# Minibinder variants against an OmpA-like domain

The binder covered a surface where a helix lay beside an exposed strand edge, with loops around the rim. That surface belonged to an OmpA-like domain-containing protein from unclassified Elusimicrobiota. All structures and binding effects described here were computed, and none was checked by experiment.

Target sequence: MDNNNKYSSVYDSPEPEGSGDDAHGSPLWMIIYTDMITNLMIFFMLCYCLTWLSKEEREIAAASFAKTFSGKDVKVEQIEQKQDEKQAEDKIKEQFTNVEINEEKIKITLPSPVLFDSGKAELKPQVKSILHEIAKVIKNMPNRIVVEGHTDNKPIKSKDFKSNWELSSARAFSVIRYFVDKEGLEAKRLIALGYGEYRPKTANDTPENCAVNRRIELSILRVK

Starting binder: DKDEMVISLSKDLYREFKADDPSVKFEKIKLGDGRGEFKIGNWIFIIEKYEDHIKLEVEPLPQ

Co-folded model of the target and the binder:
Amino acid sequence: MDNNNKYSSVYDSPEPEGSGDDAHGSPLWMIIYTDMITNLMIFFMLCYCLTWLSKEEREIAAASFAKTFSGKDVKVEQIEQKQDEKQAEDKIKEQFTNVEINEEKIKITLPSPVLFDSGKAELKPQVKSILHEIAKVIKNMPNRIVVEGHTDNKPIKSKDFKSNWELSSARAFSVIRYFVDKEGLEAKRLIALGYGEYRPKTANDTPENCAVNRRIELSILRVK
Amino acid sequence: DKDEMVISLSKDLYREFKADDPSVKFEKIKLGDGRGEFKIGNWIFIIEKYEDHIKLEVEPLPQ
Repeated sequence: MDNNNKYSSVYDSPEPEGSGDDAHGSPLWMIIYTDMITNLMIFFMLCYCLTWLSKEEREIAAASFAKTFSGKDVKVEQIEQKQDEKQAEDKIKEQFTNVEINEEKIKITLPSPVLFDSGKAELKPQVKSILHEIAKVIKNMPNRIVVEGHTDNKPIKSKDFKSNWELSSARAFSVIRYFVDKEGLEAKRLIALGYGEYRPKTANDTPENCAVNRRIELSILRVK
Repeated sequence: DKDEMVISLSKDLYREFKADDPSVKFEKIKLGDGRGEFKIGNWIFIIEKYEDHIKLEVEPLPQ
């Protein structure tokens, strides 16, 4: 009964972990210390990488990481909304040249002569294709839309409107009315602001600068 | 002043709607302190005059 004795199992050197202490310098406390330092280095690397991301990208990455780390439900709706905003941003940049993008909004600037005849707030028929393309981008998201009307500093010469405030407000509303009536956007999403001449983009000192100020700004407000 | 501008804009909007549909009705719901609420057709307009702009919001009539 002794031929299959376990002498060989004793000689497999299951204890050499302690005998490697000179070559590796690896007592248990040093292994733990090394692991702690490695984890700290990885933590700082992650923090450093996060400083290179935009605020939006940091929020998306943090939400994905928290889901994996905590096992709790993350607000998937917020992640989807940020992704939808990124797709909208990319599509708008592809189709339009006068676009301002920041953490608060995606802004499209349209010259007023493109949309309206002088002194009028009625949309030109040929411009509806431009507004249709904007509507296609914003239709599938819940974001609020602000339409701002701006004029130059010249007195209005229209019997329909008494001031540049009224003209700019009516123009902004005409855009909103198109979006609601023809594109089916929810009216609750849409706000019209009529600034008249009081928010110039440039000084009203030359005809060229006045033309820059005659504009409609359409802003897609980012979800916070 | 502020209320006059709000009323003026509401009438401009009413004129635009009436041109599309002459049966459109106009009703002043509320007006004060540069803020007005107006019913024009099947829309409720909320018009507010600030120092440097006019804000306009719209809601469809629930019925």

The binder's first helix lay against the target helix bearing W165, F173 and R177, while its fourth strand paired with the backbone of target A192 and G194. Each candidate was made from the baseline, the best design up to that point, and compared with it.

## The paired strand and the facing helices

Binder mutation I54->F was predicted to bind worse than the starting design and was dropped. The isoleucine, on the fourth strand, had rested against target W165 and shared a backbone hydrogen bond with G194. The variant could not be placed reliably, so its contacts offered no explanation.

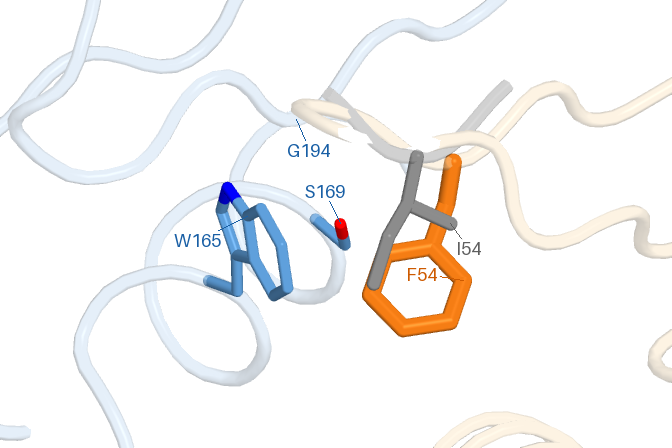
I54->F near target W165, S169 and G194, with the old side chain gray, the new one orange and target residues blue. Dashes in these pictures mark polar contacts in a single prediction; the text goes by what most predictions agree on, which may be fewer bonds.

D12->S, in the binder's first helix, ranked higher and became the baseline. Aspartate had put a negative charge beside target E166, whereas serine hydrogen-bonded to the backbone of target D160 and touched F161. Replacing a repulsive charge with a small, neutral hydrogen-bonding group probably helped. Binder L9 also gained contact with target E166, and binder D52 with target Y195.

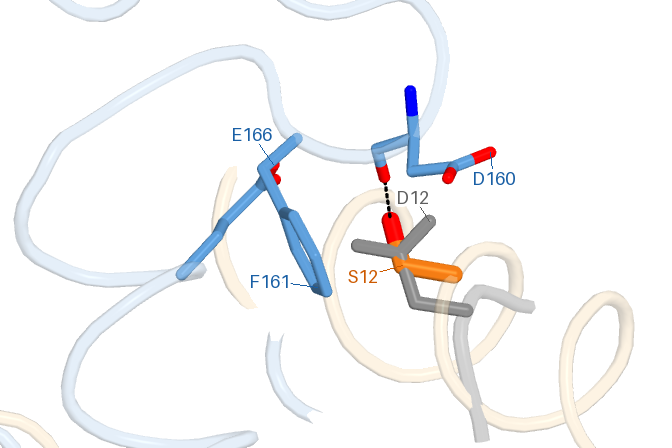
D12->S beside target D160, F161 and E166.

Farther along that helix, D20->W brought a large predicted loss and was discarded. The aspartate had formed a salt bridge with target R177, and no dependable arrangement emerged for the tryptophan variant. The missing charge pair, the added bulk or both may have been responsible.

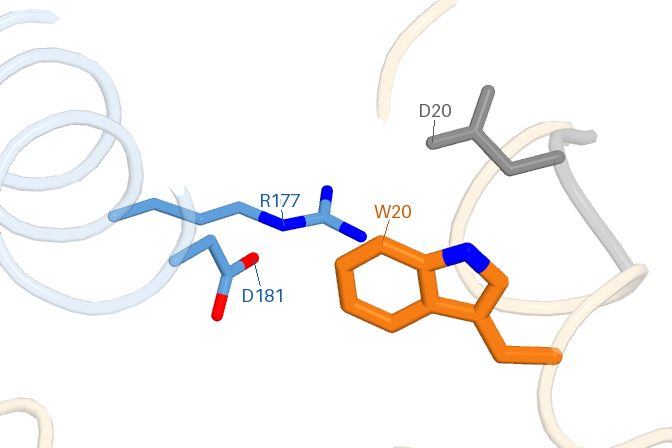
D20->W laid onto the earlier design's pose, with target R177 and D181.

When I54->F was made on the baseline carrying S12, the modelled interface improved, and the mutation was kept. Phenylalanine preserved the contacts with target W165 and G194 and also reached S169, although binder L56 lost its packing against target F173 and A192. The larger ring may have filled this space more fully, but the earlier loss suggested that its value depended on the residue at binder position 12.

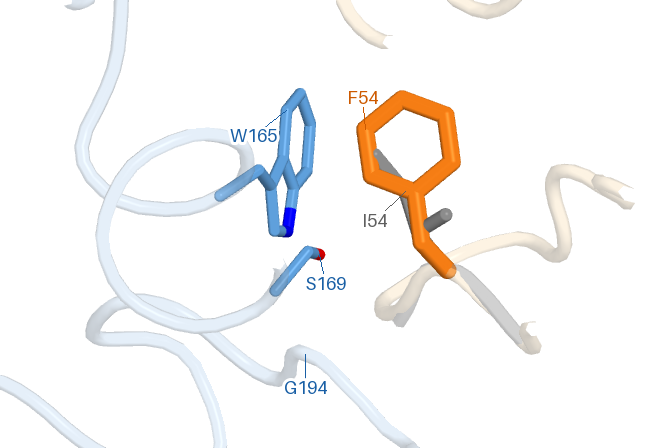
I54->F with target W165, S169 and G194.

The candidate with L9->Y was far less likely to bind, by the model, so leucine stayed. In the binder's first helix, L9 had fitted against target E166 and S169. The variant's position on the target was uncertain, but a long, rigid tyrosine could plausibly have crowded the space between the helices.

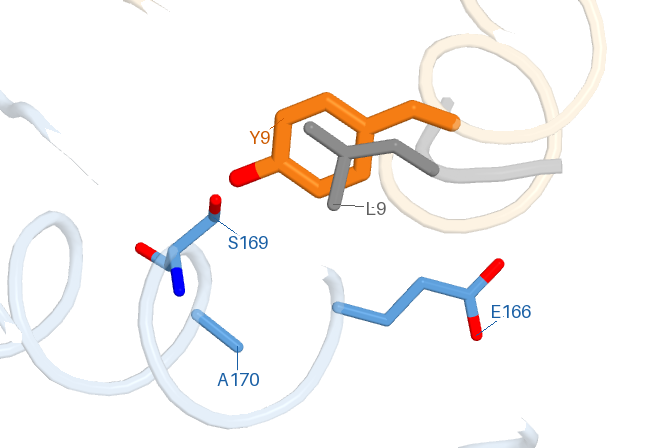
L9->Y facing target E166, S169 and A170.

## The rim of the interface

P60->K, at the end of the binder's fourth strand, gave a large predicted gain and joined S12 and F54 in the baseline. Proline had touched target A187, while lysine lay against V180 and formed a salt bridge with D181. Its hydrocarbon stem and positive tip appeared well suited to a nonpolar patch bordered by an acid.

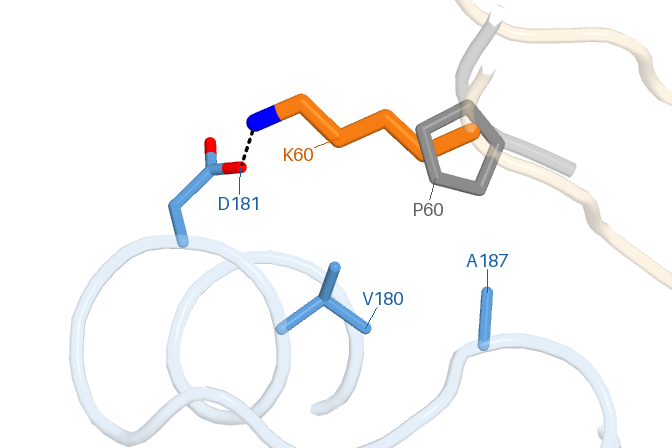
P60->K among target V180, D181 and A187.

With S12->P in the binder helix, the modelled interface deteriorated, and serine was retained. Proline still touched target F161 but gave up the hydrogen bonds that serine made in this baseline to target E166 and the D160 backbone. Binder L13 also lost contact with target A170. The missing hydroxyl and proline's tendency to distort helices were both plausible causes.

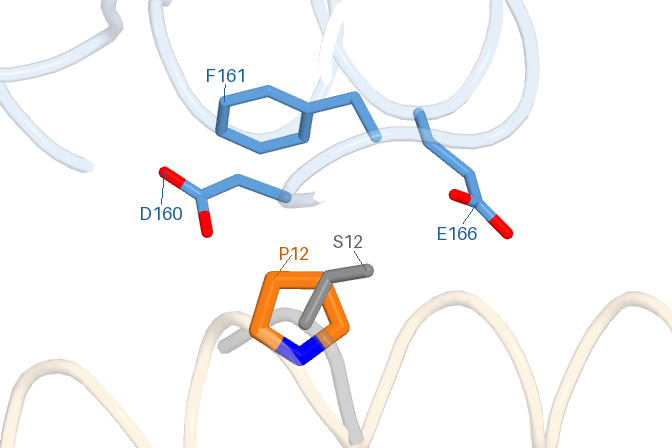
S12->P next to target D160, F161 and E166.

The binder loop mutation H53->F left the ranking about level and was not adopted. Phenylalanine kept histidine's contact with target Y195 and added L193, while binder D52 shifted its packing from target Y195 to Y198. The more hydrophobic ring seemed to rearrange this edge without a net benefit.

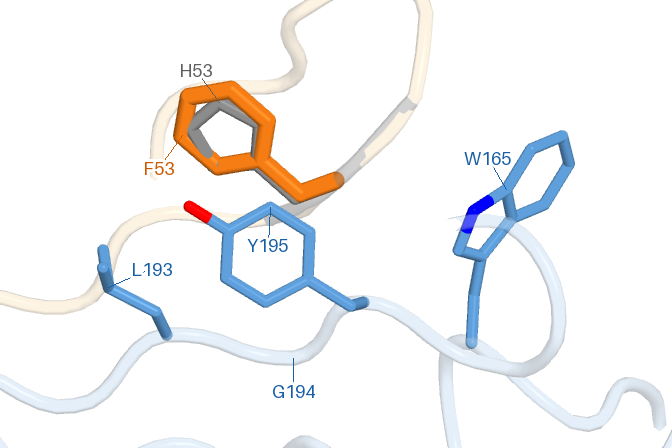
H53->F with target W165, L193, G194 and Y195.

K60->R was predicted to bind about as well as the baseline, which kept lysine. Arginine likewise lay against target V180 and paired with D181, suggesting that either long, positive side chain suited the site. Elsewhere, binder D20 came near the similarly charged target E122.

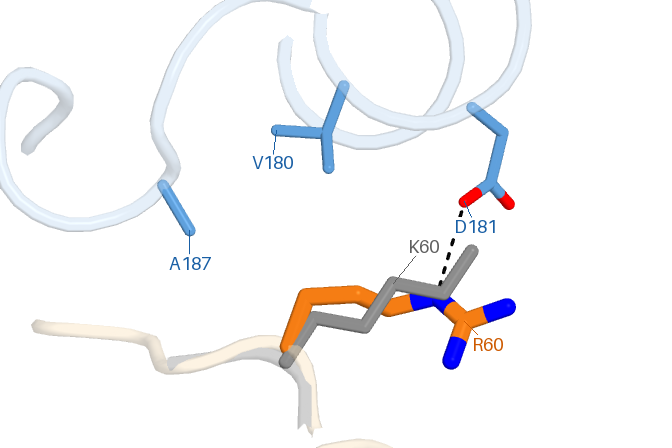
K60->R near target V180, D181 and A187.

## Around target F173

E16->L, in the binder helix, produced no clear predicted change and was set aside. The glutamate had paired with target R177 in the starting design, but in this baseline it sat near the negative D160. Leucine only grazed target E122, F173 and S174, so any relief from repulsion apparently came with little new packing.

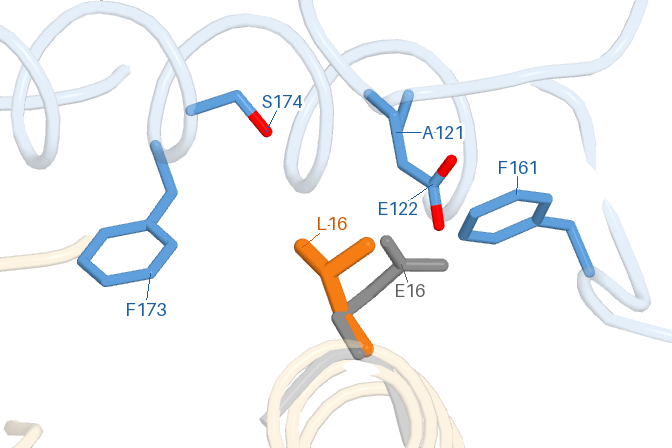
E16->L with target A121, E122, F161, F173 and S174.

On the binder's third strand, F45->I ranked alongside the baseline and was not carried forward. Both side chains contacted target F173, and in the variant binder L56 did too. Hydrophobic contact here did not appear to require an aromatic ring.

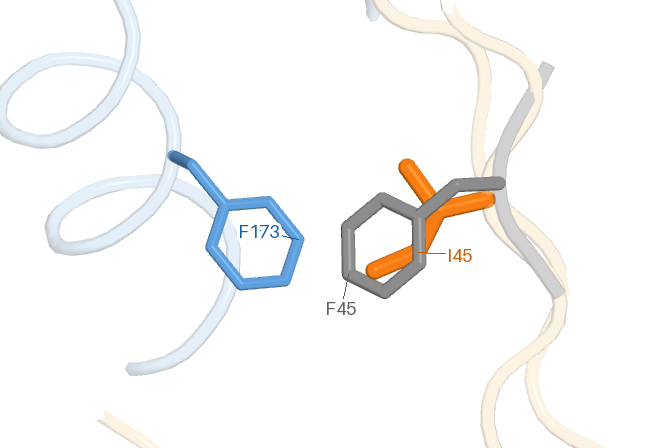
F45->I beside target F173.

## Around target W165 and E166

F54->Y left the modelled interface about as good as before, so phenylalanine remained. In this baseline the binder's F54 ring leaned on target W165. Tyrosine extended to E166 and S169 as well and kept the backbone bond to G194, suggesting room for a hydroxyl but little reward for it.

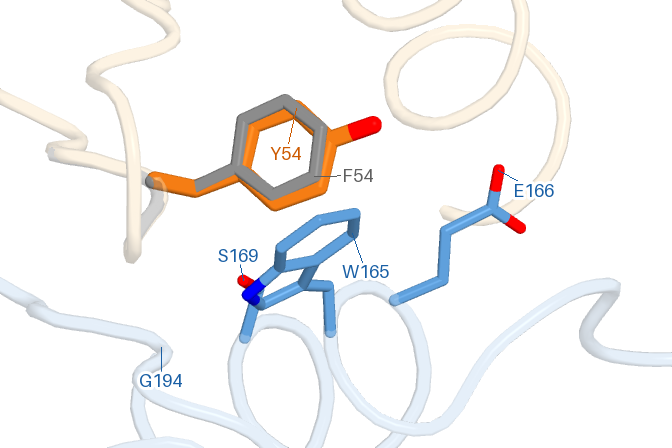
F54->Y among target W165, E166, S169 and G194.

The binder loop mutation E51->F yielded neither a predicted gain nor a loss and was left out. Glutamate and phenylalanine each only brushed target W165, so the position was probably too peripheral to matter much.

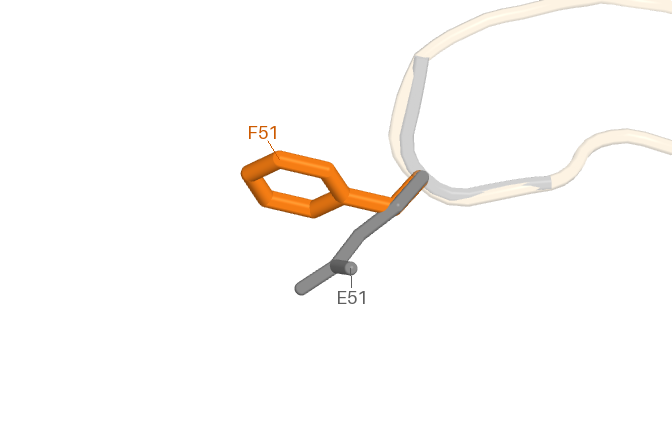
E51->F, with no target residue close enough to be drawn.

L9->Y, now made with K60 present, ranked lower than the baseline and was rejected. Tyrosine touched target S169 and hydrogen-bonded to its backbone, but lacked leucine's contact with E166. Binder E16 regained its salt bridge with target R177, and binder L56 its packing against target F173 and A192. However, binder S12 lost its contacts with target D160, F161 and E166. Accommodating the ring seemed to cost more around S12 than it returned elsewhere.

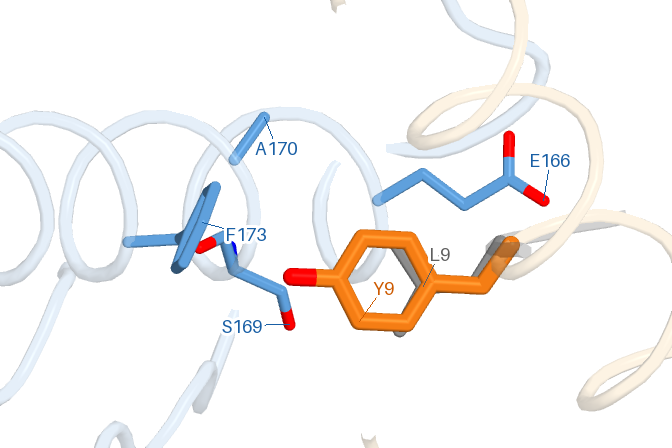
L9->Y facing target E166, S169, A170 and F173.

With M5->L, early in the first helix, the binder was about equally likely to bind, by the model, and methionine stayed. M5 had rested on target W165, which leucine scarcely reached, and binder D52 picked up contact with target Y198. Close packing from position 5 therefore looked dispensable.

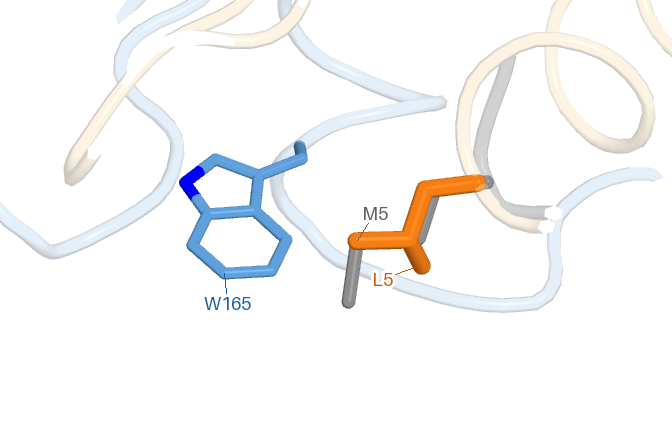
M5->L next to target W165.

S8->D, in the same helix, made little difference to the ranking and was not kept. Serine had hydrogen-bonded to target E166. Aspartate instead contacted target K162 and formed a salt bridge with it, but also brought a negative charge close to E166. Attraction and repulsion may have roughly cancelled.

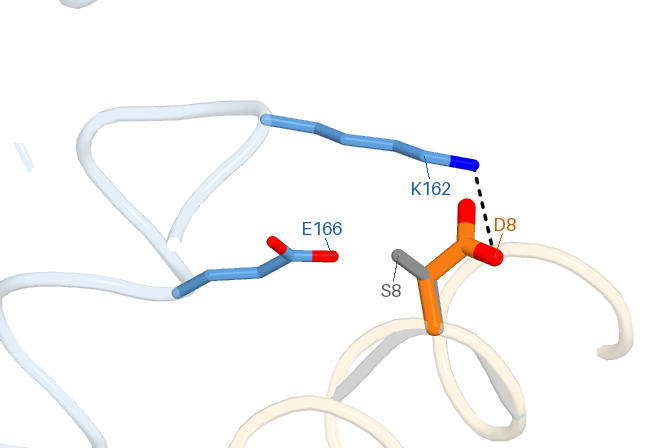
S8->D with target K162 and E166.

## The whole interface

The best design carried D12->S/I54->F/P60->K. It was predicted to bind far better than the starting binder, and its interface was modelled with confidence.

Final binder: DKDEMVISLSKSLYREFKADDPSVKFEKIKLGDGRGEFKIGNWIFIIEKYEDHFKLEVEKLPQ

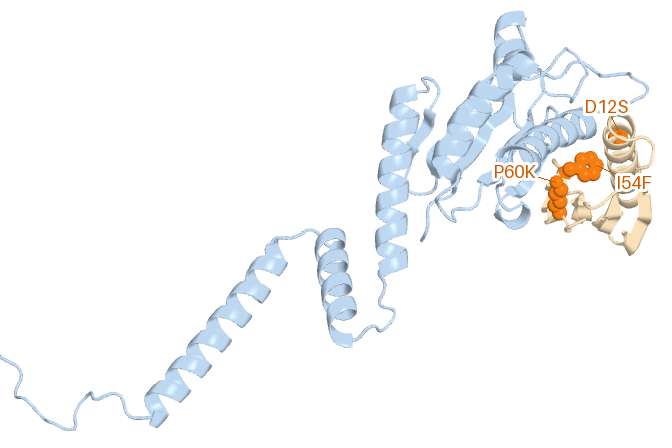
The final complex, with the target pale blue, the binder pale orange and side chains that differ from the start as orange spheres.

The predictions favored a binder that paired its backbone at positions 54 and 56 with target G194 and A192 and covered the aromatic residues of the target helix. Binder L13, F17, W43, F45 and V58 surrounded target F173, with isoleucine tolerated at 45. Binder M5, K49 and F54 covered target W165. Phenylalanine at 54 was favored only once S12 was present, and tyrosine ranked about as well.

Around this core, the predictions favored a small, neutral hydrogen-bonding residue at binder position 12, aspartate at 20 facing target R177, and lysine or arginine at 60 reaching target V180 and D181. They disfavored aspartate or proline at 12, tyrosine in place of leucine at 9, and tryptophan at 20.